Target (HEAT repeat protein, from Planctomycetia; possibly one domain of it): MTATRNTLLVLSLALAAGCQSGPLGGLAWNPFSTPERTSYQTPAMRIEEALAAGEQADGTDSAAQQAIAVELARKVQSEPDPLVRDAIMRSVARFQIPLAGQVLTAGLQDTDPLVRRRCCQLLGERGDAAGASALAQALRADTDQDVRIEAARALGGIRSPETNAALVAALESDDPAMQYAGVQALSRSSGRDFGGDVRACLAYAKGEAPAAGQPEPPAVASRFGRLLPF
Starting design (75-residue minibinder): MSKEEEKLKKFEEFVEERIEELFGFVDFLLNQLELAVEEGDDEDIEETIEKYIVDIPEFAEYLLSEIIMEFRAIF

Predicted starting complex, target first:
């Protein structure tokens, strides 16, 4: 670039001289020109930026790590595109700091059910006990059935007394997918195998007599092993 | 391994886990049906089977939506 604004524009247009469209207008219109710097980013660019920030997570709570997570938290608050918000949530979740859990918990109130469902998943994967109350509320009250099921599954990643109490609602559901989510989540959070016995799961989750289940988790292969290629 | 190959392998493992979860759900439903049979409630058995015909594809759709979400997240 040869120093001035006008020289920058001329150099950008000169790269277009090889384009077949518009021989006289080739300098003024060029699909191959270097993009001007702009304050506007496309959703795809914002997704890529968010994912790149998440790649910097190193598992520490250093000041540098906190600064990245704070910036992600700031961006998600003003981001209008739910796919970009999803990417931000996935990235912030990689940071092992309390702010990340707070951002994900706030994401359970997102207007888009895909973002709410993603935040449930990420809270469960992190195993953050502070998220258990918010997941329990999503399980009971979210308007989207898939979010409610994901909230139940996510509680399986959290070992806390709140997990057991919340999973009672899942186990008492008329929806077998919700009951199954409750059984699986309770097995994961407790480390117990209830053998698919919903009544035993309920007794354990309510703090009644010890479950009759065996310590070995149920293997899906017991019935379908020869049909699964893996 | 290239970045694209690593993404594909991770996605394949994700899908395999979801397929296994679907069969785990079917196994759960069959266990509930076996319990109903052992209790000798013939009316509930037919109603239960009719319900499961709807429940299985609904859960498969839930898992498929999860697979689609993951695909979009990776690629």
């Amino acid at each position: 670039m040869t120093a001035t604004r006008n020289t920058l524009l001329v150099l950008s247009l000169a790269l277009a001289a090889g384009c077949q469209s518009g021989p006289l207008g080739g300098l003024a219109w060029n699909p191959f020109s270097t993009p001007e710097r702009t304050s506007y980013q496309t959703p795809a660019m914002r997704i890529e930026e968010a994912l790149a920030a998440g790649e910097q997570a190193d598992g520490t709570d250093s000041a540098a790590q906190q600064a990245i997570a704070v910036e992600l938290a700031r961006k998600v608050q003003s981001e209008p595109d739910p796919l970009v918000r999803d990417a931000i949530m996935r990235s912030v979740a990689r940071f092992q700091i309390p702010l990340a859990g707070q951002v994900l918990t706030a994401g359970l109130q997102d207007t888009d059910p895909l973002v709410r469902r993603r935040c449930c998943q990420l809270l469960g994967e992190r195993g953050d006990a502070a998220g258990a109350s918010a997941l329990a509320q999503a399980l009971r009250a979210d308007t989207d059935q898939d979010v409610r099921i994901e909230a139940a599954r996510a509680l399986g990643g959290i070992r806390s007394p709140e997990t057991n109490a919340a999973l009672v609602a899942a186990l008492e559901s008329d929806d077998p997918a919700m009951q199954y989510a409750g059984v699986q989540a309770l097995s994961r959070s407790s480390g117990r195998d209830f053998g698919g016995d919903v009544r035993a799961c309920l007794a354990y989750a309510k703090g009644e007599a010890p479950a009759a289940g065996q310590p070995e988790p149920p293997a899906v292969a017991s019935r379908f092993g020869r049909l699964l290629p893996f | 391994m290239s970045k694209e190959e690593e993404k594909l392998k991770k996605f394949e493992e994700f899908v395999e886990e979801r397929i296994e979860e679907l069969f785990g759900f079917v196994d759960f439903l069959l266990n509930q049906l076996e319990l109903a049979v052992e209790e000798g409630d013939d009316e509930d058995i037919e109603e239960t089977i009719e319900k499961y015909i709807v429940d299985i594809p609904e859960f498969a759709e839930y898992l498929l939506s999860e697979i689609i979400m993951e695909f979009r997240a990776i690629f």

The binder lay across a run of target helices with two of its own. The target's side of the site was rich in arginine (Arg90, Arg117, Arg118, Arg153, Arg199, Arg223), with acidic Asp146, Glu150 and Asp174 among them. Beside these ran a greasy stretch: Pro176, Ala177, Tyr180, Val198, Phe224, Leu228 and Phe230. Binder helix 1 covered most of the greasy stretch and reached Arg153 and Arg223; helix 2 ran from Pro176 to Arg90.

Structures and outcomes alike were computed, not measured, so every binding effect below is a prediction. Each step mutated the template, meaning the best design so far, and a variant replaced it only if it ranked better.

### Step 1: D27Q + K51R + E66F

In helix 1, Asp27 formed a salt bridge with the target's Arg223. In helix 2, Lys51 rested against Pro176, and Glu66 paired with Arg153 while sitting near the like-charged Glu150. Variant D27Q + K51R + E66F, scored against the target: a predicted loss in affinity. The template stayed as it was. Gln27 and Arg51 held no lasting contact, while Phe66 lay against Arg117 and Gln121. Nearby, the binder's Leu30, Asn31 and Glu34 also lost Arg223. The likely reason is lost charge pairing, since neither Gln27 nor Phe66 can form a salt bridge with arginine.

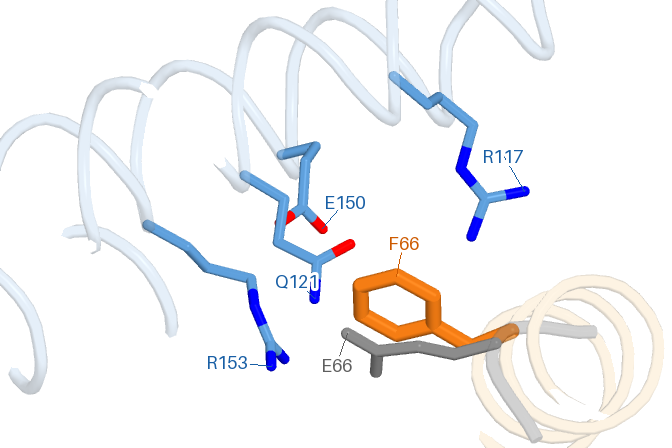
Close-up of E66F with target residues Arg117, Gln121, Glu150 and Arg153; the old side chain is gray, the new one orange and the target's residues blue. In every panel, a dashed line is a polar contact in that particular model; the description keeps to bonds found in a majority of the models.

### Step 2: F25L + A73Y

Phe25, in helix 1, filled a patch made by the target's Pro176, Ala177 and Tyr180. Ala73, near the end of helix 2, sat against Arg90. For the F25L + A73Y variant, the interface with the target was predicted to bind far worse, and the template was kept. The model gave no reliable placement for this variant, so no new contacts could be read. Leucine is greasy but lacks phenylalanine's aromatic ring, and tyrosine is far bulkier than alanine; either change may have contributed, and the step can't separate them.

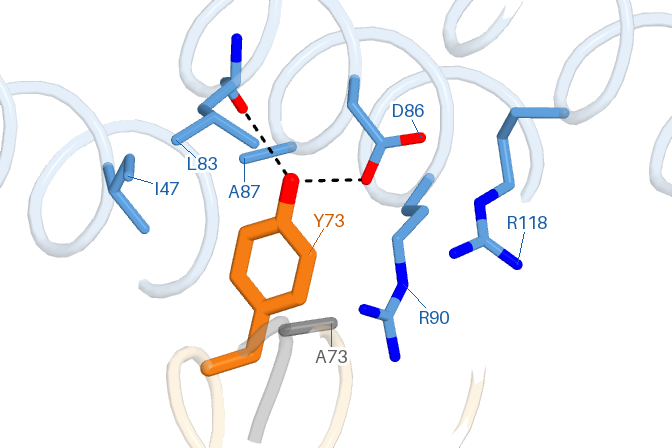
Close-up of A73Y with target residues Ile47, Leu83, Asp86, Ala87, Arg90 and Arg118.

### Step 3: K51T + E66I + A73V

All three positions lie in helix 2. In the template, Lys51 touched Pro176, Glu66 formed its salt bridge with Arg153, and Ala73 sat against Arg90. Following K51T + E66I + A73V, predicted binding to the target was reduced, and the template carried on unchanged. Thr51 lost its contact, Ile66 only grazed Arg117, and Val73 still lay against Arg90. The binder's Glu70 gained a salt bridge with Arg90, but Tyr62 lost its backbone hydrogen bond to Arg117. As with Phe66, an uncharged Ile66 could not pair with Arg153, which probably counted against the variant.

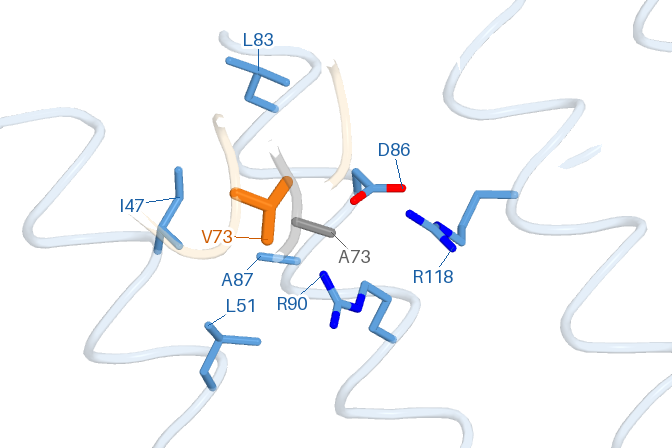
Close-up of A73V with target residues Ile47, Leu51, Leu83, Asp86, Ala87, Arg90 and Arg118.

### Step 4: F25L + F28Y + D55N

Phe25 again covered Pro176, Ala177 and Tyr180. One turn along helix 1, Phe28 packed among the target's Gln179, Tyr180 and Val198. Asp55, in helix 2, touched Pro176 but sat near the target's Asp175, another negative charge. F25L + F28Y + D55N is likely a major setback, by prediction, and it was not carried forward. Once more there was no trustworthy pose from which to read contacts. F28Y puts a polar hydroxyl on a ring in a largely greasy pocket, a plausible cost, but F25L was present too and the blame can't be divided.

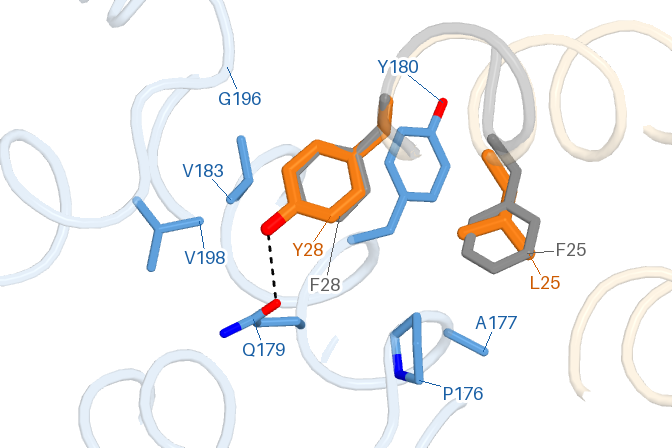
Close-up of F28Y and F25L with target residues Pro176, Ala177, Gln179, Tyr180, Val183, Gly196 and Val198.

### Step 5: E21L + Y62E + M69L

Glu21, in helix 1, formed a salt bridge with Arg153. In helix 2, Tyr62 lay over the target's Arg117, Asp146, Ile149 and Arg153, with side-chain hydrogen bonds to Glu150 and Arg153 and a backbone one to Arg117. Met69 covered Leu114 and Arg117, its backbone bonded to Arg118. Swap in E21L + Y62E + M69L and the binder ends up, by prediction, a much weaker binder; the template stood. Leu21 merely brushed Arg153, Tyr180 and Gln184. Glu62 paired with Arg117 but sat near like-charged Asp146, and Leu69 kept only Leu114. The binder's Ser65 and Glu66 also lost their bonds to Arg117 and Arg153. Glu62's lack of an aromatic surface is one likely cause among several.

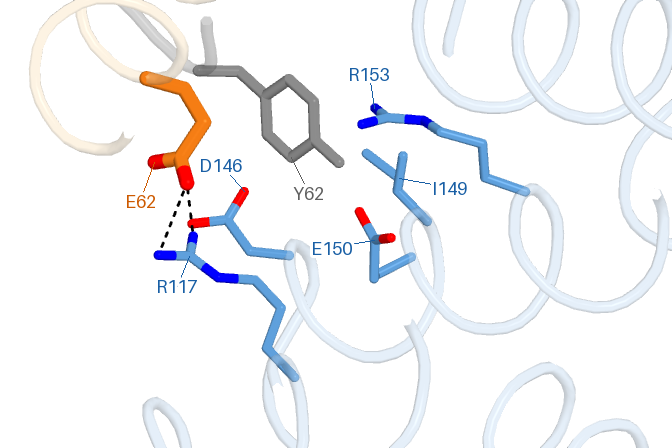
Close-up of Y62E with target residues Arg117, Asp146, Ile149, Glu150 and Arg153.

### Step 6: A36M + D41E + Y62F

Ala36, late in helix 1, and Asp41, in the loop between the helices, had no lasting contact with the target. Tyr62 had the broad packing and hydrogen bonds described in step 5. Variant A36M + D41E + Y62F, scored against the target: a predicted gain in affinity. It became the new template. Met36 and Glu41 still touched nothing lastingly. Phe62 gave up the side-chain hydrogen bonds but kept the packing and the backbone bond to Arg117, and Glu21 gained a backbone bond to Tyr180. The aromatic ring at 62 appears to matter more than its hydroxyl, though the gain belongs to the three mutations together.

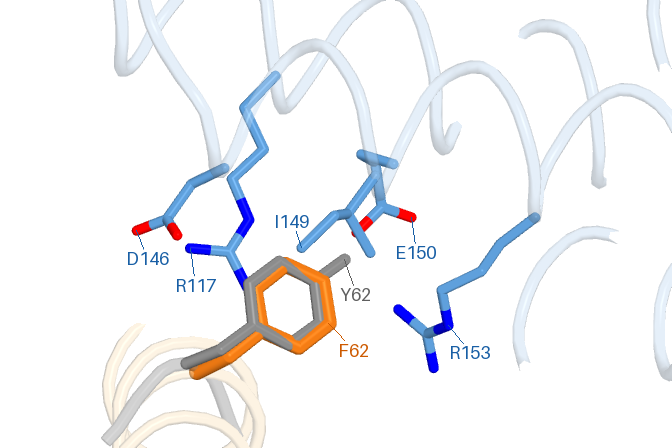
Close-up of Y62F with target residues Arg117, Asp146, Ile149, Glu150 and Arg153.

### Step 7: K10I + E21D + F59Y

Lys10, early in helix 1, was clear of the target. Glu21 paired with Arg153 and made its backbone bond to Tyr180. Phe59, in helix 2, rested on Ala177 and Tyr180. For the K10I + E21D + F59Y variant, the interface with the target was predicted to bind about the same, so the template was retained. Asp21 kept both bonds and added a side-chain hydrogen bond to Tyr180; Tyr59 kept its partner's packing on both residues. Ile10 still touched nothing. The swaps at 21 and 59 were conservative, preserving the acid and the aromatic ring, which fits the flat result.

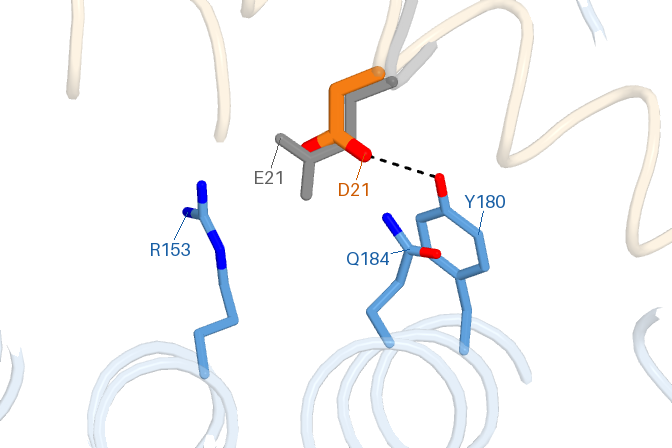
Close-up of E21D with target residues Arg153, Tyr180 and Gln184.

### Step 8: L30I + L35I

Both residues sit in helix 1. Leu30 lay against the target's Arg223, while Leu35 had no lasting contact. Following L30I + L35I, predicted binding to the target was essentially unaltered, and the template remained in place. Ile30 lost its hold on Arg223 and Ile35 just reached Gly196. Leucine and isoleucine are alike in size and greasiness, so a small effect is unsurprising.

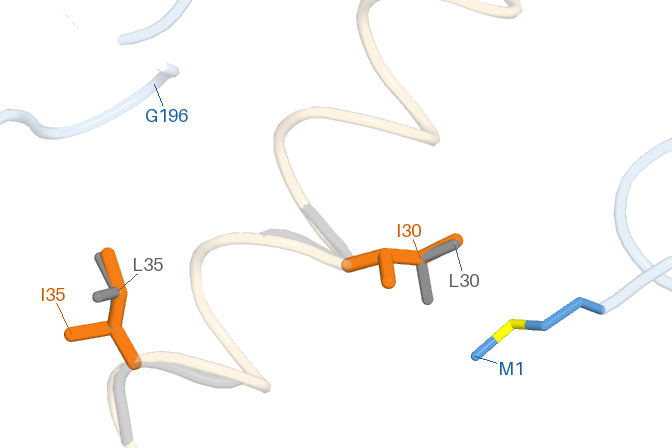
Close-up of L30I and L35I, with the old binder laid onto the new pose and target residues Met1 and Gly196.

### Step 9: E16I + Q32Y + F62W

In this template Glu16, in helix 1, had no steady partner. Gln32, further along, used its side chain to hydrogen-bond the backbone of the target's Gly196. Phe62 packed over Arg117, Asp146, Ile149 and Arg153. E16I + Q32Y + F62W is likely a serious setback, by prediction, and the template was unchanged. Ile16 gained Phe230, and Trp62 kept Phe62's contacts and added Glu150. Tyr32, however, lost the bond to Gly196. That loss may have hurt, but the contacts don't account for so large a drop.

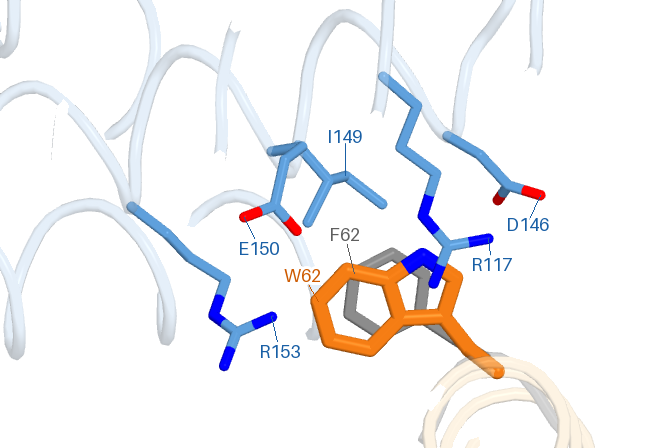
Close-up of F62W with target residues Arg117, Asp146, Ile149, Glu150 and Arg153.

### Step 10: E39A + L63Y

Glu39, near the end of helix 1, formed a salt bridge with the target's Arg199. Leu63, in helix 2, only skimmed Arg153. Swap in E39A + L63Y and the binder ends up, by prediction, a far weaker binder, so the template was kept. Ala39 lost the salt bridge. Tyr63 settled on Arg153, but Phe62 lost that same residue, and Met69 lost both its packing on Arg117 and its backbone bond to Arg118. The bulkier Tyr63 may have displaced its neighbors, and Ala39 has no charge to offer Arg199; their shares remain unknown.

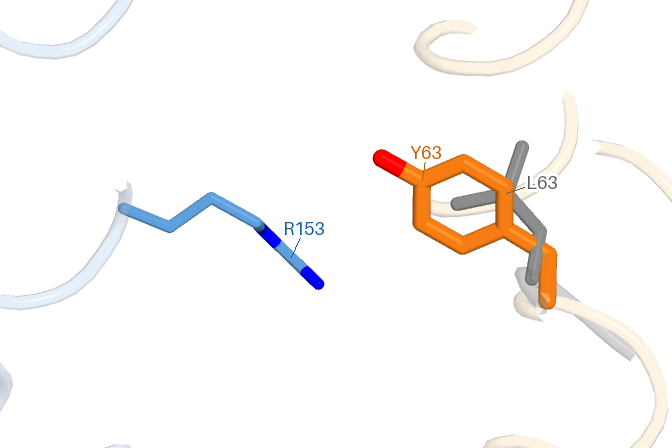
Close-up of L63Y with target residue Arg153.

### Step 11: R18Y + E21K + D27E

All three sit in helix 1. Arg18 lay near the target's like-charged Arg153, Glu21 paired with that arginine, and Asp27 formed a salt bridge with Arg223 while touching Phe224. Variant R18Y + E21K + D27E, scored against the target: a large predicted loss in affinity. The template did not change. Tyr18 and Glu27 held no lasting contact, and Lys21 now faced Arg153. Replacing an attraction with a repulsion at 21 is the likeliest harm. Glu27 kept the charge but, one carbon longer than aspartate, did not keep the salt bridge.

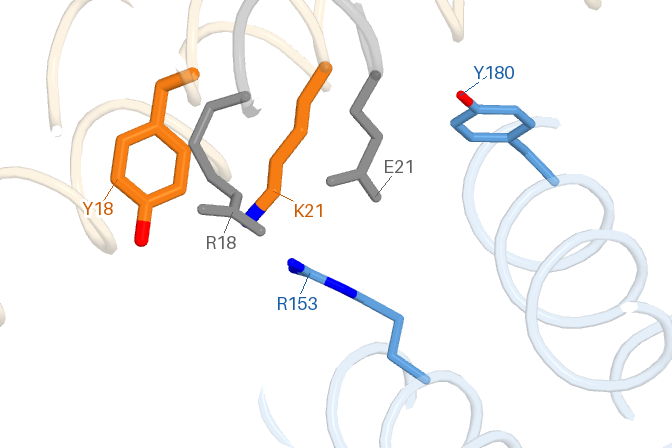
Close-up of E21K and R18Y with target residues Arg153 and Tyr180.

### Step 12: F25T + F59W

Phe25 covered Pro176, Ala177 and Tyr180, and Phe59, across in helix 2, shared the last two. For the F25T + F59W variant, the interface with the target was predicted to bind far worse, and the template held. No dependable pose emerged, so the new contacts are unknown. Threonine is small and partly polar, a poor substitute for a ring on a greasy patch, but the larger Trp59 may also have contributed.

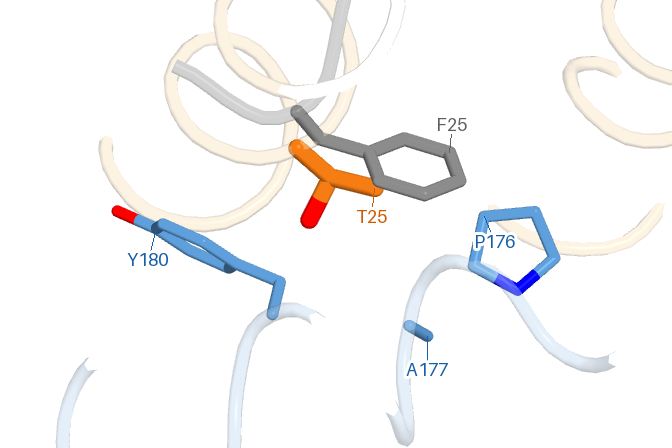
Close-up of F25T with target residues Pro176, Ala177 and Tyr180.

### Step 13: E16I + Y52L + D55I

Glu16 had no steady partner. In helix 2, Tyr52 and Asp55 both rested on Pro176, with Asp55 still near Asp175. Following E16I + Y52L + D55I, predicted binding to the target was reduced, and the variant was set aside. Ile16 reached Phe230 and Ile55 stayed on Pro176, but Leu52 lost it. Losing Tyr52's aromatic contact with the proline may explain part of the drop.

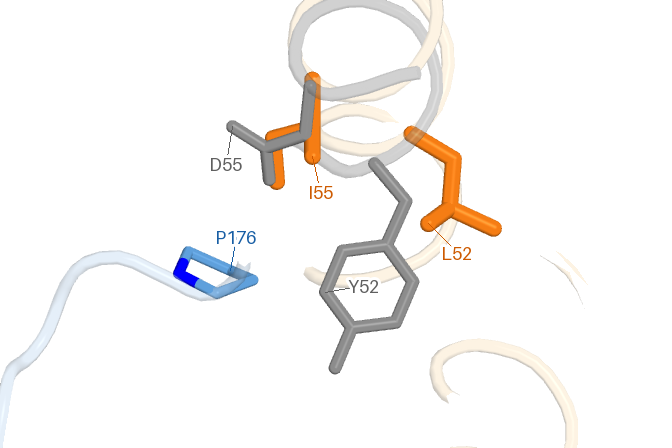
Close-up of D55I and Y52L with target residue Pro176.

### Step 14: N31T + D55A

Asn31, in helix 1, just grazed the target's Gly195 and Arg223. Asp55 touched Pro176 beside the like-charged Asp175. N31T + D55A is likely an improvement, by prediction, and it became the template. Thr31 formed a hydrogen bond with Arg223, and Ala55 stayed on Pro176. Elsewhere the binder's Ile19 gained Phe230, Phe28 gained Val183 and Lys51 regained Pro176, while Leu29 lost Pro176. Removing the negative charge near Asp175 probably helped, but the two mutations were not tested apart.

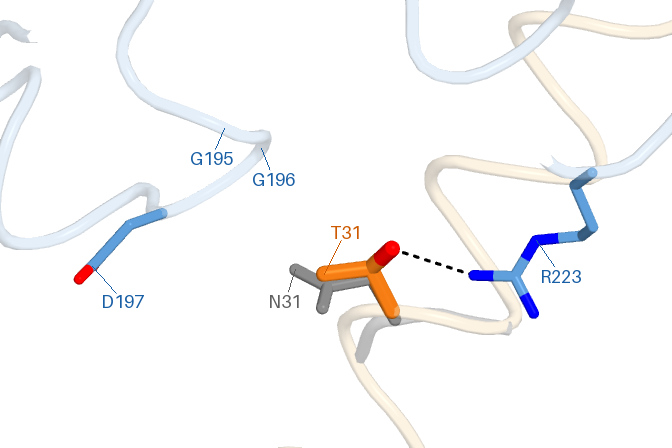
Close-up of N31T with target residues Gly195, Gly196, Asp197 and Arg223.

### Step 15: E21D + L30I + Q32N

In helix 1, Glu21 paired with Arg153, Leu30 lay on Arg223, and Gln32 hydrogen-bonded the backbone of Gly196. Swap in E21D + L30I + Q32N and the binder ends up, by prediction, binding about as well as the template, which was therefore kept. Asp21 held the salt bridge and added a hydrogen bond to Tyr180; Ile30 and Asn32 kept their predecessors' contacts. Asp27 lost Ala219 and Phe59 lost Ala177. Each swap preserved the chemistry it replaced, which suits the even result.

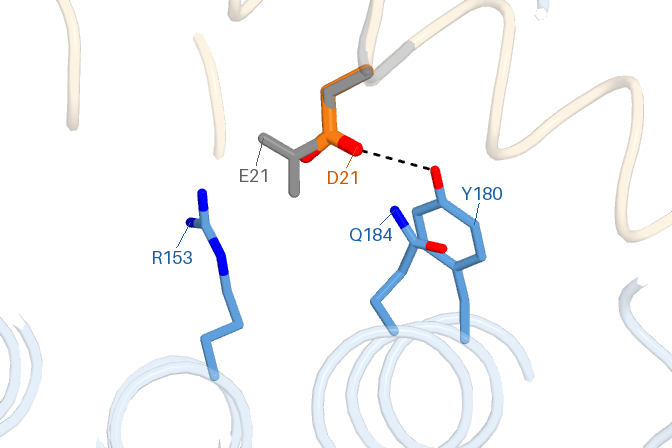
Close-up of E21D with target residues Arg153, Tyr180 and Gln184.

### Final design

The best design was the step 14 variant, carrying N31T, A36M, D41E, D55A and Y62F. It was predicted to bind far better than the start.

Final design: MSKEEEKLKKFEEFVEERIEELFGFVDFLLTQLELMVEEGEDEDIEETIEKYIVAIPEFAEFLLSEIIMEFRAIF

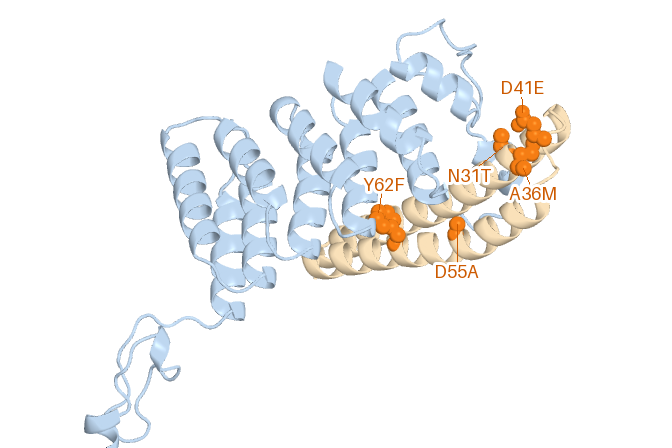
The whole final complex, target pale blue and binder pale orange, with the side chains that differ from the start as orange spheres.

### What this target wants from a binder

The predictions favor aromatic rings on the greasy stretch. Phe25 and Phe28 cover Pro176 to Val198, and every variant that changed Phe25 fell far behind, though never alone. Position 59 tolerated tyrosine in a neutral combination; tryptophan appeared only in a losing one. At 62, phenylalanine is the best supported choice: glutamate and tryptophan both came with large losses, though always in company.

The arginines call for acids, placed precisely. Position 21 accepted either glutamate or aspartate opposite Arg153, while leucine and lysine sat in much weaker variants. Asp27 suits Arg223, and neither glutamine nor glutamate kept that contact. Glu66 is worth keeping for Arg153, as is Glu39 for Arg199, though neither was tested alone. At 32, a side-chain amide, glutamine or asparagine, keeps the bond to Gly196.

Near Asp175, the predictions favor a small, uncharged residue such as Ala55, with Tyr52 left on Pro176. The things to avoid are positive charge facing Arg153, loss of the ring at 25, and added bulk at 63 or 73, the last two positions with less certainty. New contact alone is no guarantee: Ile16 reached Phe230 twice, both times in variants predicted to be weaker.